# Reshaping a Nanobody Against a Bacillota Recombinase Domain, Round by Round

The target is a resolvase/invertase-type recombinase catalytic domain-containing protein from Bacillota.

Target sequence: MKKQKTEVVVYFPYGDKEKEKLVKNYCKNNDYKIVQIFRGSNDIDLDDIMWDKAIFKMYNTIIDLSKKHKIEKVILYELNDLNYGLHSQIAICEYMLQVDVIVETIKQGEYVLDFNFDSSLEIIS

Starting nanobody, numbered straight along the chain rather than by an antibody scheme: QVQLVESGGGLVQTGGSLRLSCAASGRTSSILSMGWFRQAPGKEREFVSSIFWLSGRTFYANSVKGRFTISRDNAKNTVYLQMNSLKAEDTAVYYCAAIVFFRPSIISPENYDYWGQGTQVTVSS

A model of the two together, with the target as the first chain:
């Protein structure tokens, strides 16, 4: 009997064909089943919050999909592809982990609770 | 629905210390992040510190780094702000706040879903 593939969602920046190829090939090489693809957007129309709508949609889609699938991971090339400052990148990873979804990057590995960031992670308001 | 109650404010001399508490109740399992904000008269609320609920990872505004420490007591569903080496410019109403719905920026007050009533901190010379 063949094992069921790990179900993942993937994310890559708007219009980045090279990262799209890298992420898709990575999933193929690791025998991951891609359930949904999210592409980052430059189209920001929220007056008081400038955020990537794709990341918000991805989180809510993962919540909805958990009724039918066990989404185990979000796959992307690197954390900087989330198009936010570092503290927001960490928040996205932390909130995904709180719903049992691991953010896995090709360049940096999996985000885990003891993931080591240097002191430059301090936030300035 | 989450309820937040701050305590521990008061009058303290420059160079003194004060410890604020924020007790969370209700659906505390839905909390993603907790933060402290402060507002001086005639000014906008500003970010002070935050803590991720799962990992306990913390962030600080530059103006308080090295003087303030945020921490969490999981058994009591309580977040603390230890304020040392207090200055006149720390005088403000301090608010505890919680992120429950997915929002990546932890420094923007608009992303916090629930707020306490605030506790006054006054630093005298």
């Amino acid at each position: 009997m063949k094992k069921q593939k790990t179900e993942v969602v993937v994310y890559f920046p708007y219009g980045d064909k090279e990262k799209e190829k890298l992420v898709k090939n990575y999933c193929k090489n690791n025998d991951y089943k891609i359930v949904q693809i999210f592409r980052g957007s430059n189209d920001i129309d929220l007056d008081d919050i400038m955020w990537d709508k794709a990341i918000f949609k991805m989180y809510n889609t993962i919540i909805d999909l958990s009724k039918k699938h066990k989404i185990e991971k979000v796959i992307l090339y690197e954390l900087n592809d989330l198009n936010y400052g570092l503290h927001s990148q960490i928040a996205i990873c932390e909130y995904m982990l709180q719903v049992d979804v691991i953010v896995e990057t090709i360049k940096q590995g999996e985000y885990v609770l003891d993931f080591n960031f240097d002191s430059s992670l301090e936030i300035i308001s | 629905q989450v309820q937040l109650v701050e305590s521990g404010g008061g009058l303290v001399q420059t160079g003194g210390s004060l410890r604020l508490s924020c007790a969370a109740s209700g659906r505390t399992s839905s909390i993603l992040s907790m933060g402290w904000f402060r507002q001086a008269p005639g000014k906008e609320r500003e970010f002070v510190s935050s803590i991720f609920w799962l990992s306990g990872r913390t962030f600080y505004a530059n103006s308080v780094k090295g003087r303030f420490t945020i921490s969490r007591d999981n058994a009591k569903n309580t977040v603390y702000l230890q304020m040392n080496s207090l200055k006149a410019e720390d005088t403000a109403v301090y608010y505890c706040a919680a992120i429950v719905f997915f929002r990546p920026s932890i420094i923007s007050p608009e992303n916090y879903d629930y707020w306490g009533q605030g506790t006054q901190v006054t630093v005298s010379s």

Every structure and every binding effect described here is a computer prediction, not a laboratory measurement.

## 1. Phe52 to Leu, with Ser108 to Arg

This pair of substitutions is predicted to be advantageous, and both become part of the template. In CDR2, Phe52 lies against the target's Ile90, Ala91, Glu94 and Tyr95; Leu52 keeps all but Tyr95. In CDR3, Ser108 has no steady partner, whereas Arg108 forms a salt bridge with the target's Asp48. Opposite charges probably help there, but the two changes are not separated.

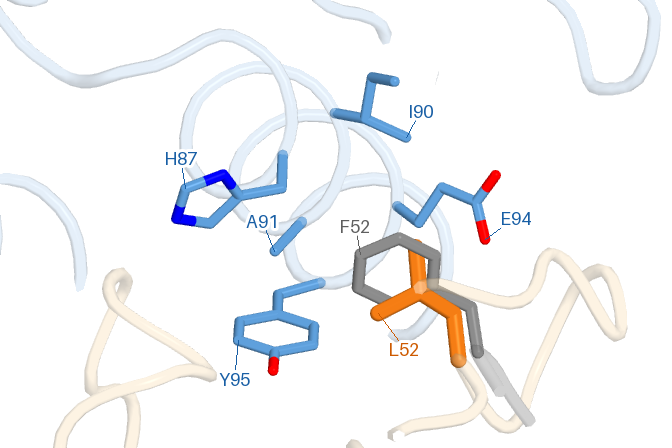
Phe52 to Leu near target residues His87, Ile90, Ala91, Glu94 and Tyr95, with the old side chain gray, the new one orange and the target blue. Throughout, dashed lines are the polar contacts of just the one model drawn; the text goes by what most predictions agree on, which may be fewer bonds.

## 2. Ile107 to Asp

Made alone in CDR3, this substitution is expected to give a stronger binder, and it joins the template. Ile107 rests on the target's His87 and Ile123; Asp107 sits against Ile124 instead. Nearby, the binder's Phe47 and Phe59 now also meet Ile124, and Tyr60 gains a backbone hydrogen bond to it. The benefit may come from these neighbors more than from Asp107 itself.

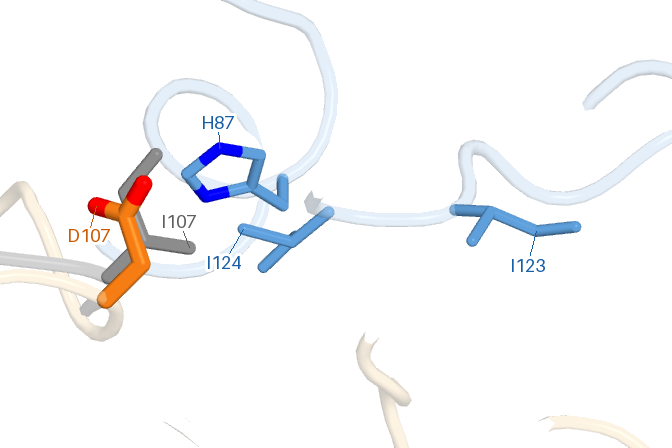
Ile107 to Asp beside target residues His87, Ile123 and Ile124.

## 3. Ser55 to Gly

Here a CDR2 serine loses its side chain, and the result is predicted to be severely damaging, so the template stands. Ser55 hydrogen-bonds to the target's Glu94. Glycine has no hydroxyl to offer, and the model no longer settles on a reliable placement for the binder. Losing that polar contact, perhaps along with added loop flexibility, is a likely reason.

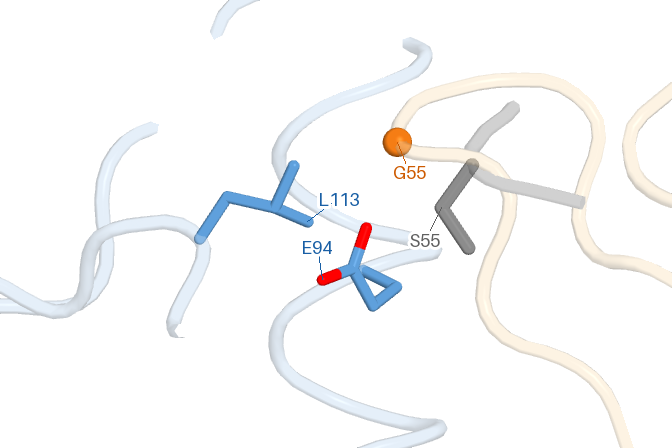
Ser55 to Gly near target residues Glu94 and Leu113.

## 4. Arg103 to Leu, with Asp107 to Glu

Both substitutions fall in CDR3, and together they are expected to make a weaker binder; neither is kept. Arg103 only grazes the target's Phe56 and Tyr95, while Leu103 sits against Asp52 and Phe56. Glu107 still meets Ile124, but its longer acidic side chain comes near the target's Asp48. Repulsion between like charges may contribute, though the pair leaves the blame undivided.

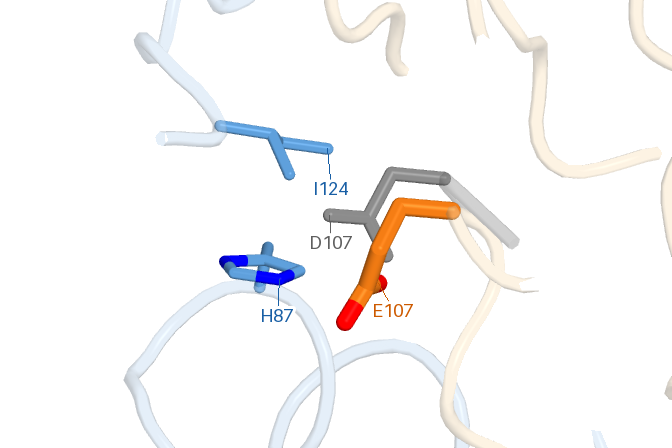
Asp107 to Glu near target residues His87 and Ile124.

## 5. Leu54 to Pro, with Ser55 to Phe

Changing these CDR2 neighbors together is predicted to be highly damaging, and the template is unchanged. Leu54 covers the target's Leu97, Gln98 and Leu113, while Ser55 hydrogen-bonds to Glu94. With Pro54 and Phe55, the predicted arrangement becomes unreliable. Phenylalanine cannot replace serine's hydrogen bond, which fits round 3, but the share due to Pro54 is unknown.

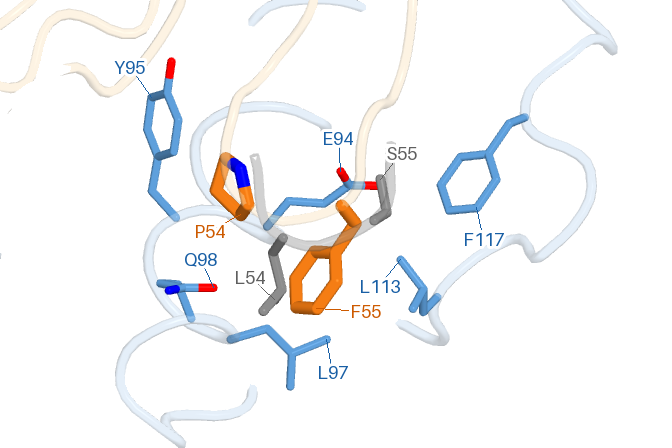
Leu54 to Pro and Ser55 to Phe near target residues Glu94, Tyr95, Leu97, Gln98, Leu113 and Phe117.

## 6. Ser33 to Lys, with Ser105 to Gly

One substitution is in CDR1, the other in CDR3, and the combination is expected to be a far weaker binder. It is set aside. Ser33 hydrogen-bonds to the target's Tyr95; Lys33 merely skims Tyr95 and Gln98. The backbone of Gly105 picks up a hydrogen bond to Glu94, but the whole binder has shifted to a different pose. The long, charged lysine may fit poorly where serine sat.

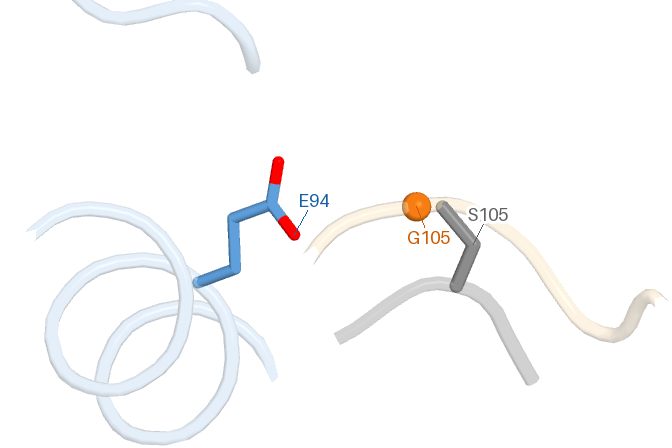
Ser105 to Gly near target residue Glu94, with the earlier binder laid onto the new pose.

## 7. Leu32 to Asp, with Ile99 to Arg

Two greasy side chains become charged, and the predicted effect is strongly damaging; the template carries on as before. In CDR1, Leu32 lies against the target's Tyr95, which Ile99 of CDR3 touches only lightly. The model cannot place the double variant dependably. Putting charge where leucine met an aromatic ring is a plausible cause, but the changes were not tested apart.

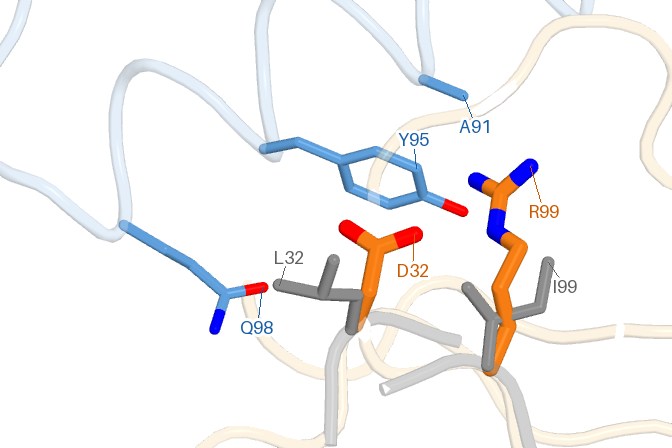
Leu32 to Asp and Ile99 to Arg near target residues Ala91, Tyr95 and Gln98, with the variant laid onto the earlier pose.

## 8. Leu54 to Gly, with Phe59 to Ala

Trimming these two CDR2 side chains is expected to weaken binding greatly, and neither change is retained. Leu54 covers the target's Leu97, Gln98 and Leu113, but Gly54 hardly reaches the last two. Ala59 keeps His87 while giving up Ile90. The salt bridge between the binder's Arg57 and the target's Glu94 also disappears. Lost hydrophobic surface is the likeliest common thread.

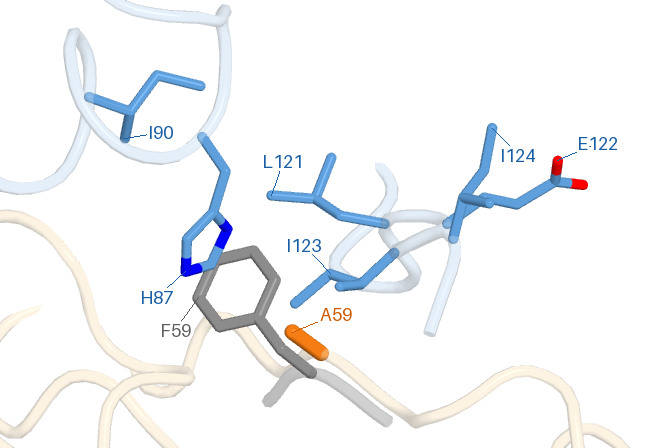
Phe59 to Ala near target residues His87, Ile90, Leu121, Glu122, Ile123 and Ile124.

## 9. Ser33 to Pro, with Arg108 to Leu

This CDR1 and CDR3 combination is predicted to be damaging, and the template stays put. Pro33 still rests on the target's Tyr95 but loses serine's hydrogen bond to it, although the backbone of the binder's Arg103 gains one. In the current template, Arg108 has no steady partner, and Leu108 just brushes Met50. The lost serine bond and the lost positive charge are both candidates.

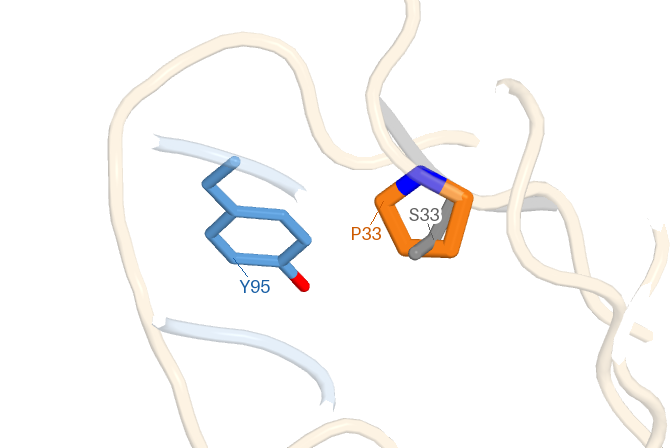
Ser33 to Pro beside target residue Tyr95.

## 10. Arg108 to Ser

Returning this one CDR3 position to its original serine is expected to give a weaker binder, so Arg108 remains. Neither side chain holds a steady target contact here, though the binder's Phe59 and Ile106 lose their contacts with Ile124. Arginine's positive charge may still be favorable near an acidic patch that includes Asp48. That would suit the results with both leucine and serine.

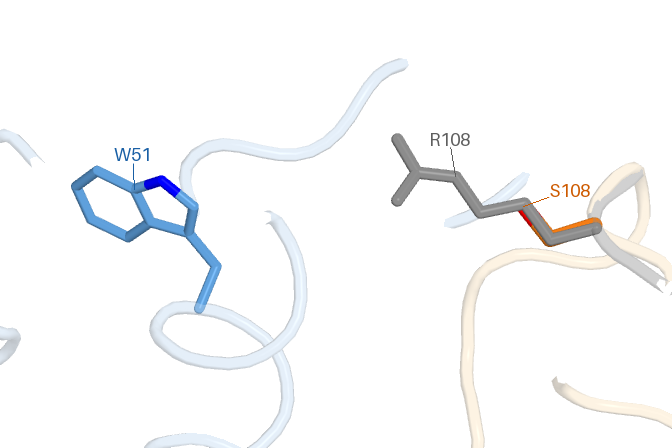
Arg108 to Ser near target residue Trp51.

## 11. Ser33 to Phe

On its own, this CDR1 substitution is predicted to be severely damaging, and Ser33 stays. The serine both touches the target's Tyr95 and hydrogen-bonds to it. Phenylalanine has no hydroxyl and is much larger, and the model finds no dependable placement for the variant. Too much bulk in a close-fitting spot is a reasonable inference.

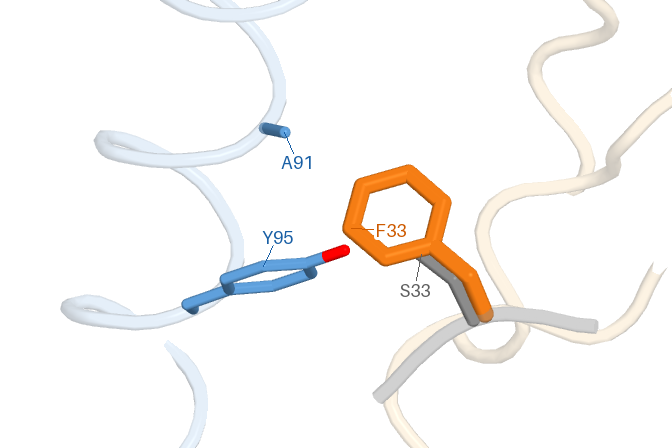
Ser33 to Phe near target residues Ala91 and Tyr95, with the variant laid onto the earlier pose.

## 12. Leu52 to Val, with Arg103 to Phe

With one change in CDR2 and one in CDR3, this variant is expected to be a much weaker binder, and the template is not updated. Leu52 lies along the target's Ile90, Ala91 and Glu94, while Arg103 makes only slight contact with Phe56 and Tyr95. The variant's pose is uncertain, so its contacts cannot say which change matters more. Valine's shorter side chain may fill the Leu52 site less well.

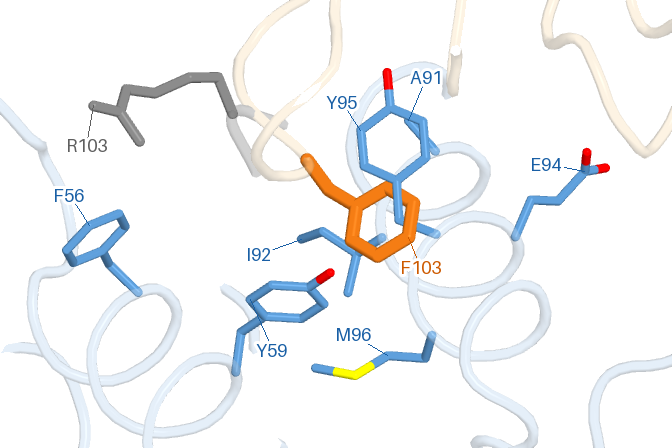
Arg103 to Phe near target residues Phe56, Tyr59, Ala91, Ile92, Glu94, Tyr95 and Met96, with the variant laid onto the earlier pose.

## 13. Ser29 to Phe, with Ser105 to Glu

This CDR1 and CDR3 pair is predicted to be advantageous, and both substitutions enter the template. Ser29 has no steady partner, and Phe29 gains only a faint touch on the target's Gln98. Ser105 grazes Tyr84 and Ser88, whereas Glu105 lies firmly against Tyr84. The longer side chain's better reach may help, but the pair does not settle how much each change adds.

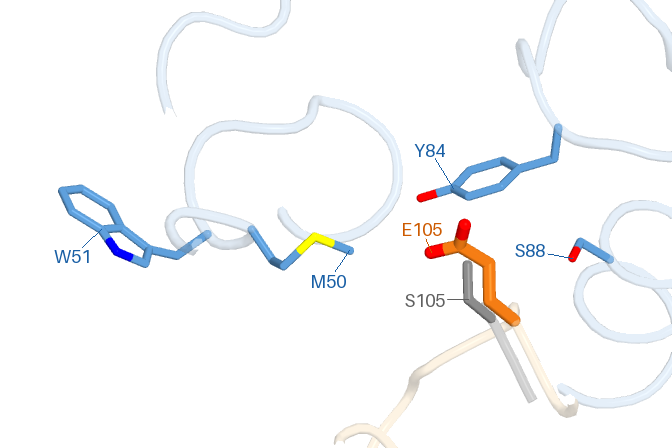
Ser105 to Glu near target residues Met50, Trp51, Tyr84 and Ser88.

## 14. Leu32 to Tyr, with Leu52 to Ile

Swapping these leucines in CDR1 and CDR2 is predicted to be heavily damaging, so both leucines stay. Leu32 rests on the target's Tyr95, and Leu52 on Ile90, Ala91 and Glu94. Once both change, the pose is no longer trustworthy. Tyrosine is bulkier and isoleucine is branched differently, so a poorer fit is possible at either site.

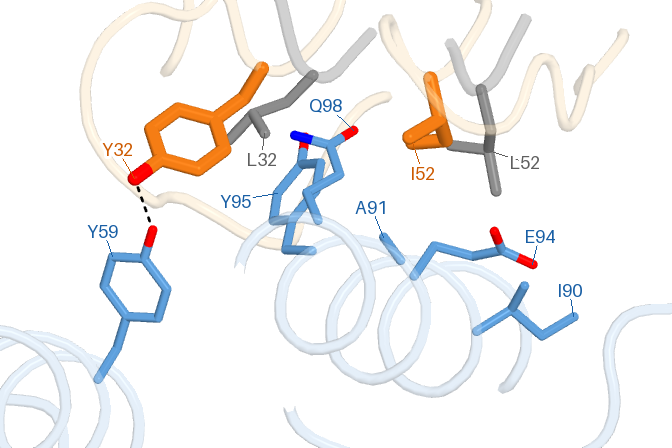
Leu32 to Tyr and Leu52 to Ile near target residues Tyr59, Ile90, Ala91, Glu94, Tyr95 and Gln98.

## 15. Ser33 to Asp, with Ile106 to Glu

Adding two acidic residues, one in CDR1 and one in CDR3, is expected to produce a far weaker binder, and the template holds. Asp33 keeps the hydrogen bond to the target's Tyr95, and Glu106 touches its surroundings as lightly as Ile106 did. The binder's Phe102 does lose Phe56, but these modest changes do not explain so large a drop.

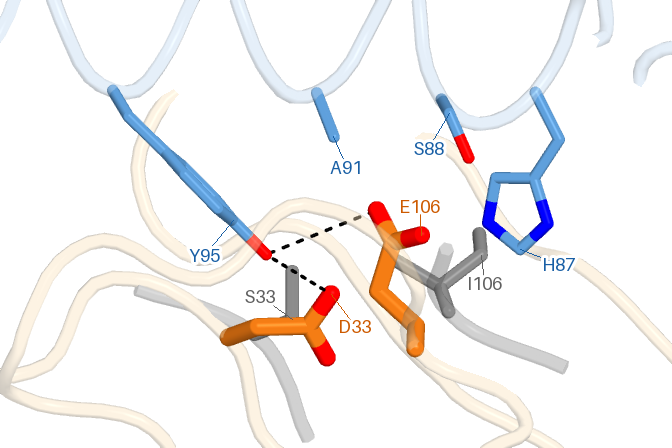
Ser33 to Asp and Ile106 to Glu near target residues His87, Ser88, Ala91 and Tyr95.

## 16. Ser33 to Val, with Phe102 to Leu

This pairing is predicted to be strongly damaging, and neither change is adopted. Val33 touches the target's Tyr95 but cannot keep serine's side-chain hydrogen bond. In CDR3, Phe102 fills a pocket lined by Ile55, Phe56, Tyr59, Ile92, Tyr95 and Met96; Leu102 retains only Phe56, Tyr59 and Tyr95. The smaller side chain probably leaves that pocket underfilled.

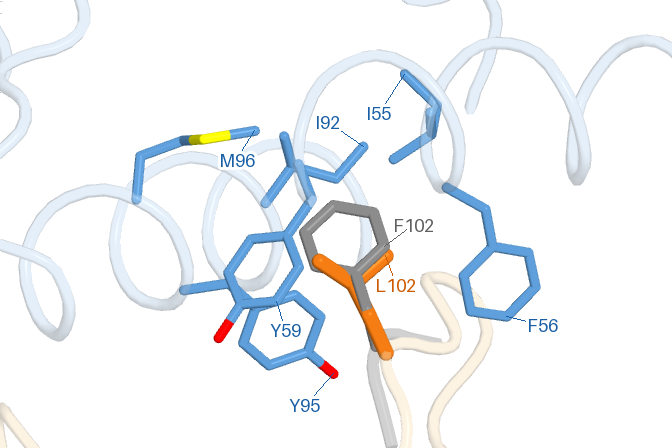
Phe102 to Leu near target residues Ile55, Phe56, Tyr59, Ile92, Tyr95 and Met96.

## 17. Phe29 to Leu

A lone CDR1 substitution, this one is predicted to be tolerated, with binding about the same; the template keeps Phe29. The phenylalanine only skims the target's Gln98, and Leu29 has no steady contact at all. With so little at stake in that touch, a near-neutral result makes sense.

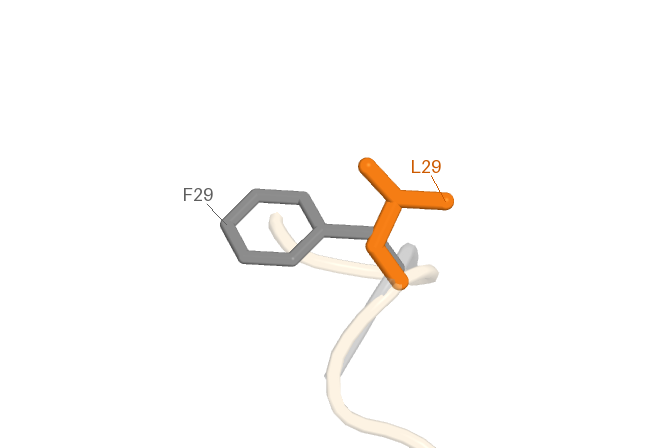
Phe29 to Leu, with no target residue close enough to be drawn.

## 18. Leu32 to Ile, with Pro104 to Leu

Together, these CDR1 and CDR3 substitutions are expected to weaken binding severely, and the template keeps Leu32 and Pro104. Leu32 lies on the target's Tyr95. Pro104 nestles against Tyr84, Ser88 and Ile92, and its backbone hydrogen-bonds to Ser88. The variant has no dependable pose, so the contacts cannot divide the loss between the two sites.

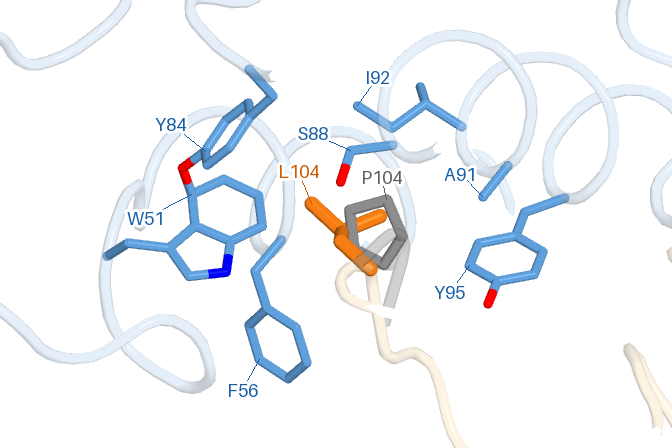
Pro104 to Leu near target residues Trp51, Phe56, Tyr84, Ser88, Ala91, Ile92 and Tyr95.

## The final design

The best design is the one from round 13, carrying Phe29, Leu52, Glu105, Asp107 and Arg108. It is expected to be a far stronger binder than the starting nanobody, and its modelled interface is confident.

Final sequence: QVQLVESGGGLVQTGGSLRLSCAASGRTFSILSMGWFRQAPGKEREFVSSILWLSGRTFYANSVKGRFTISRDNAKNTVYLQMNSLKAEDTAVYYCAAIVFFRPEIDRPENYDYWGQGTQVTVSS

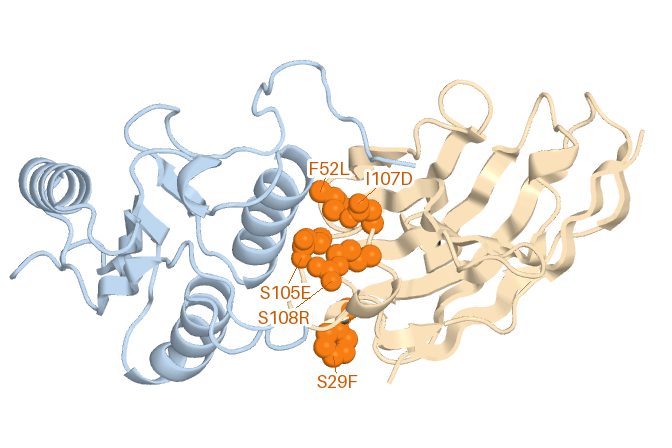
The whole final complex, with the target pale blue, the binder pale orange and the side chains that differ from the start shown as orange spheres.

## What this target wants from a binder

The predictions favor a hydrophobic core with a few well-placed polar contacts. Phe102 should stay large and aromatic to fill the pocket around the target's Tyr59 and Ile92. Leu52 suits the Ile90 and Ala91 surface, and Leu32 and Leu54 support it at Tyr95 and Leu97. Pro104 belongs beside Tyr84 and Ser88. Evidence against replacing these residues comes only from paired changes, so it is suggestive rather than isolated.

Two serines deserve care. Ser55, facing Glu94, needs its hydroxyl: losing it alone is predicted to be very costly. Ser33, at Tyr95, is best left small and polar; phenylalanine fails there by itself, and every other replacement tried falls short in combination.

At the rim, the predictions favor Arg108 for its positive charge and Asp107 over isoleucine. Glu105 looks useful, though it arrived with Phe29, a position that accepts leucine equally well. Arg57, which pairs with Glu94, was never changed, but its contacts argue for keeping it. Above all, avoid bulk at Ser33, loss of the hydroxyl at Ser55, and charge at Leu32.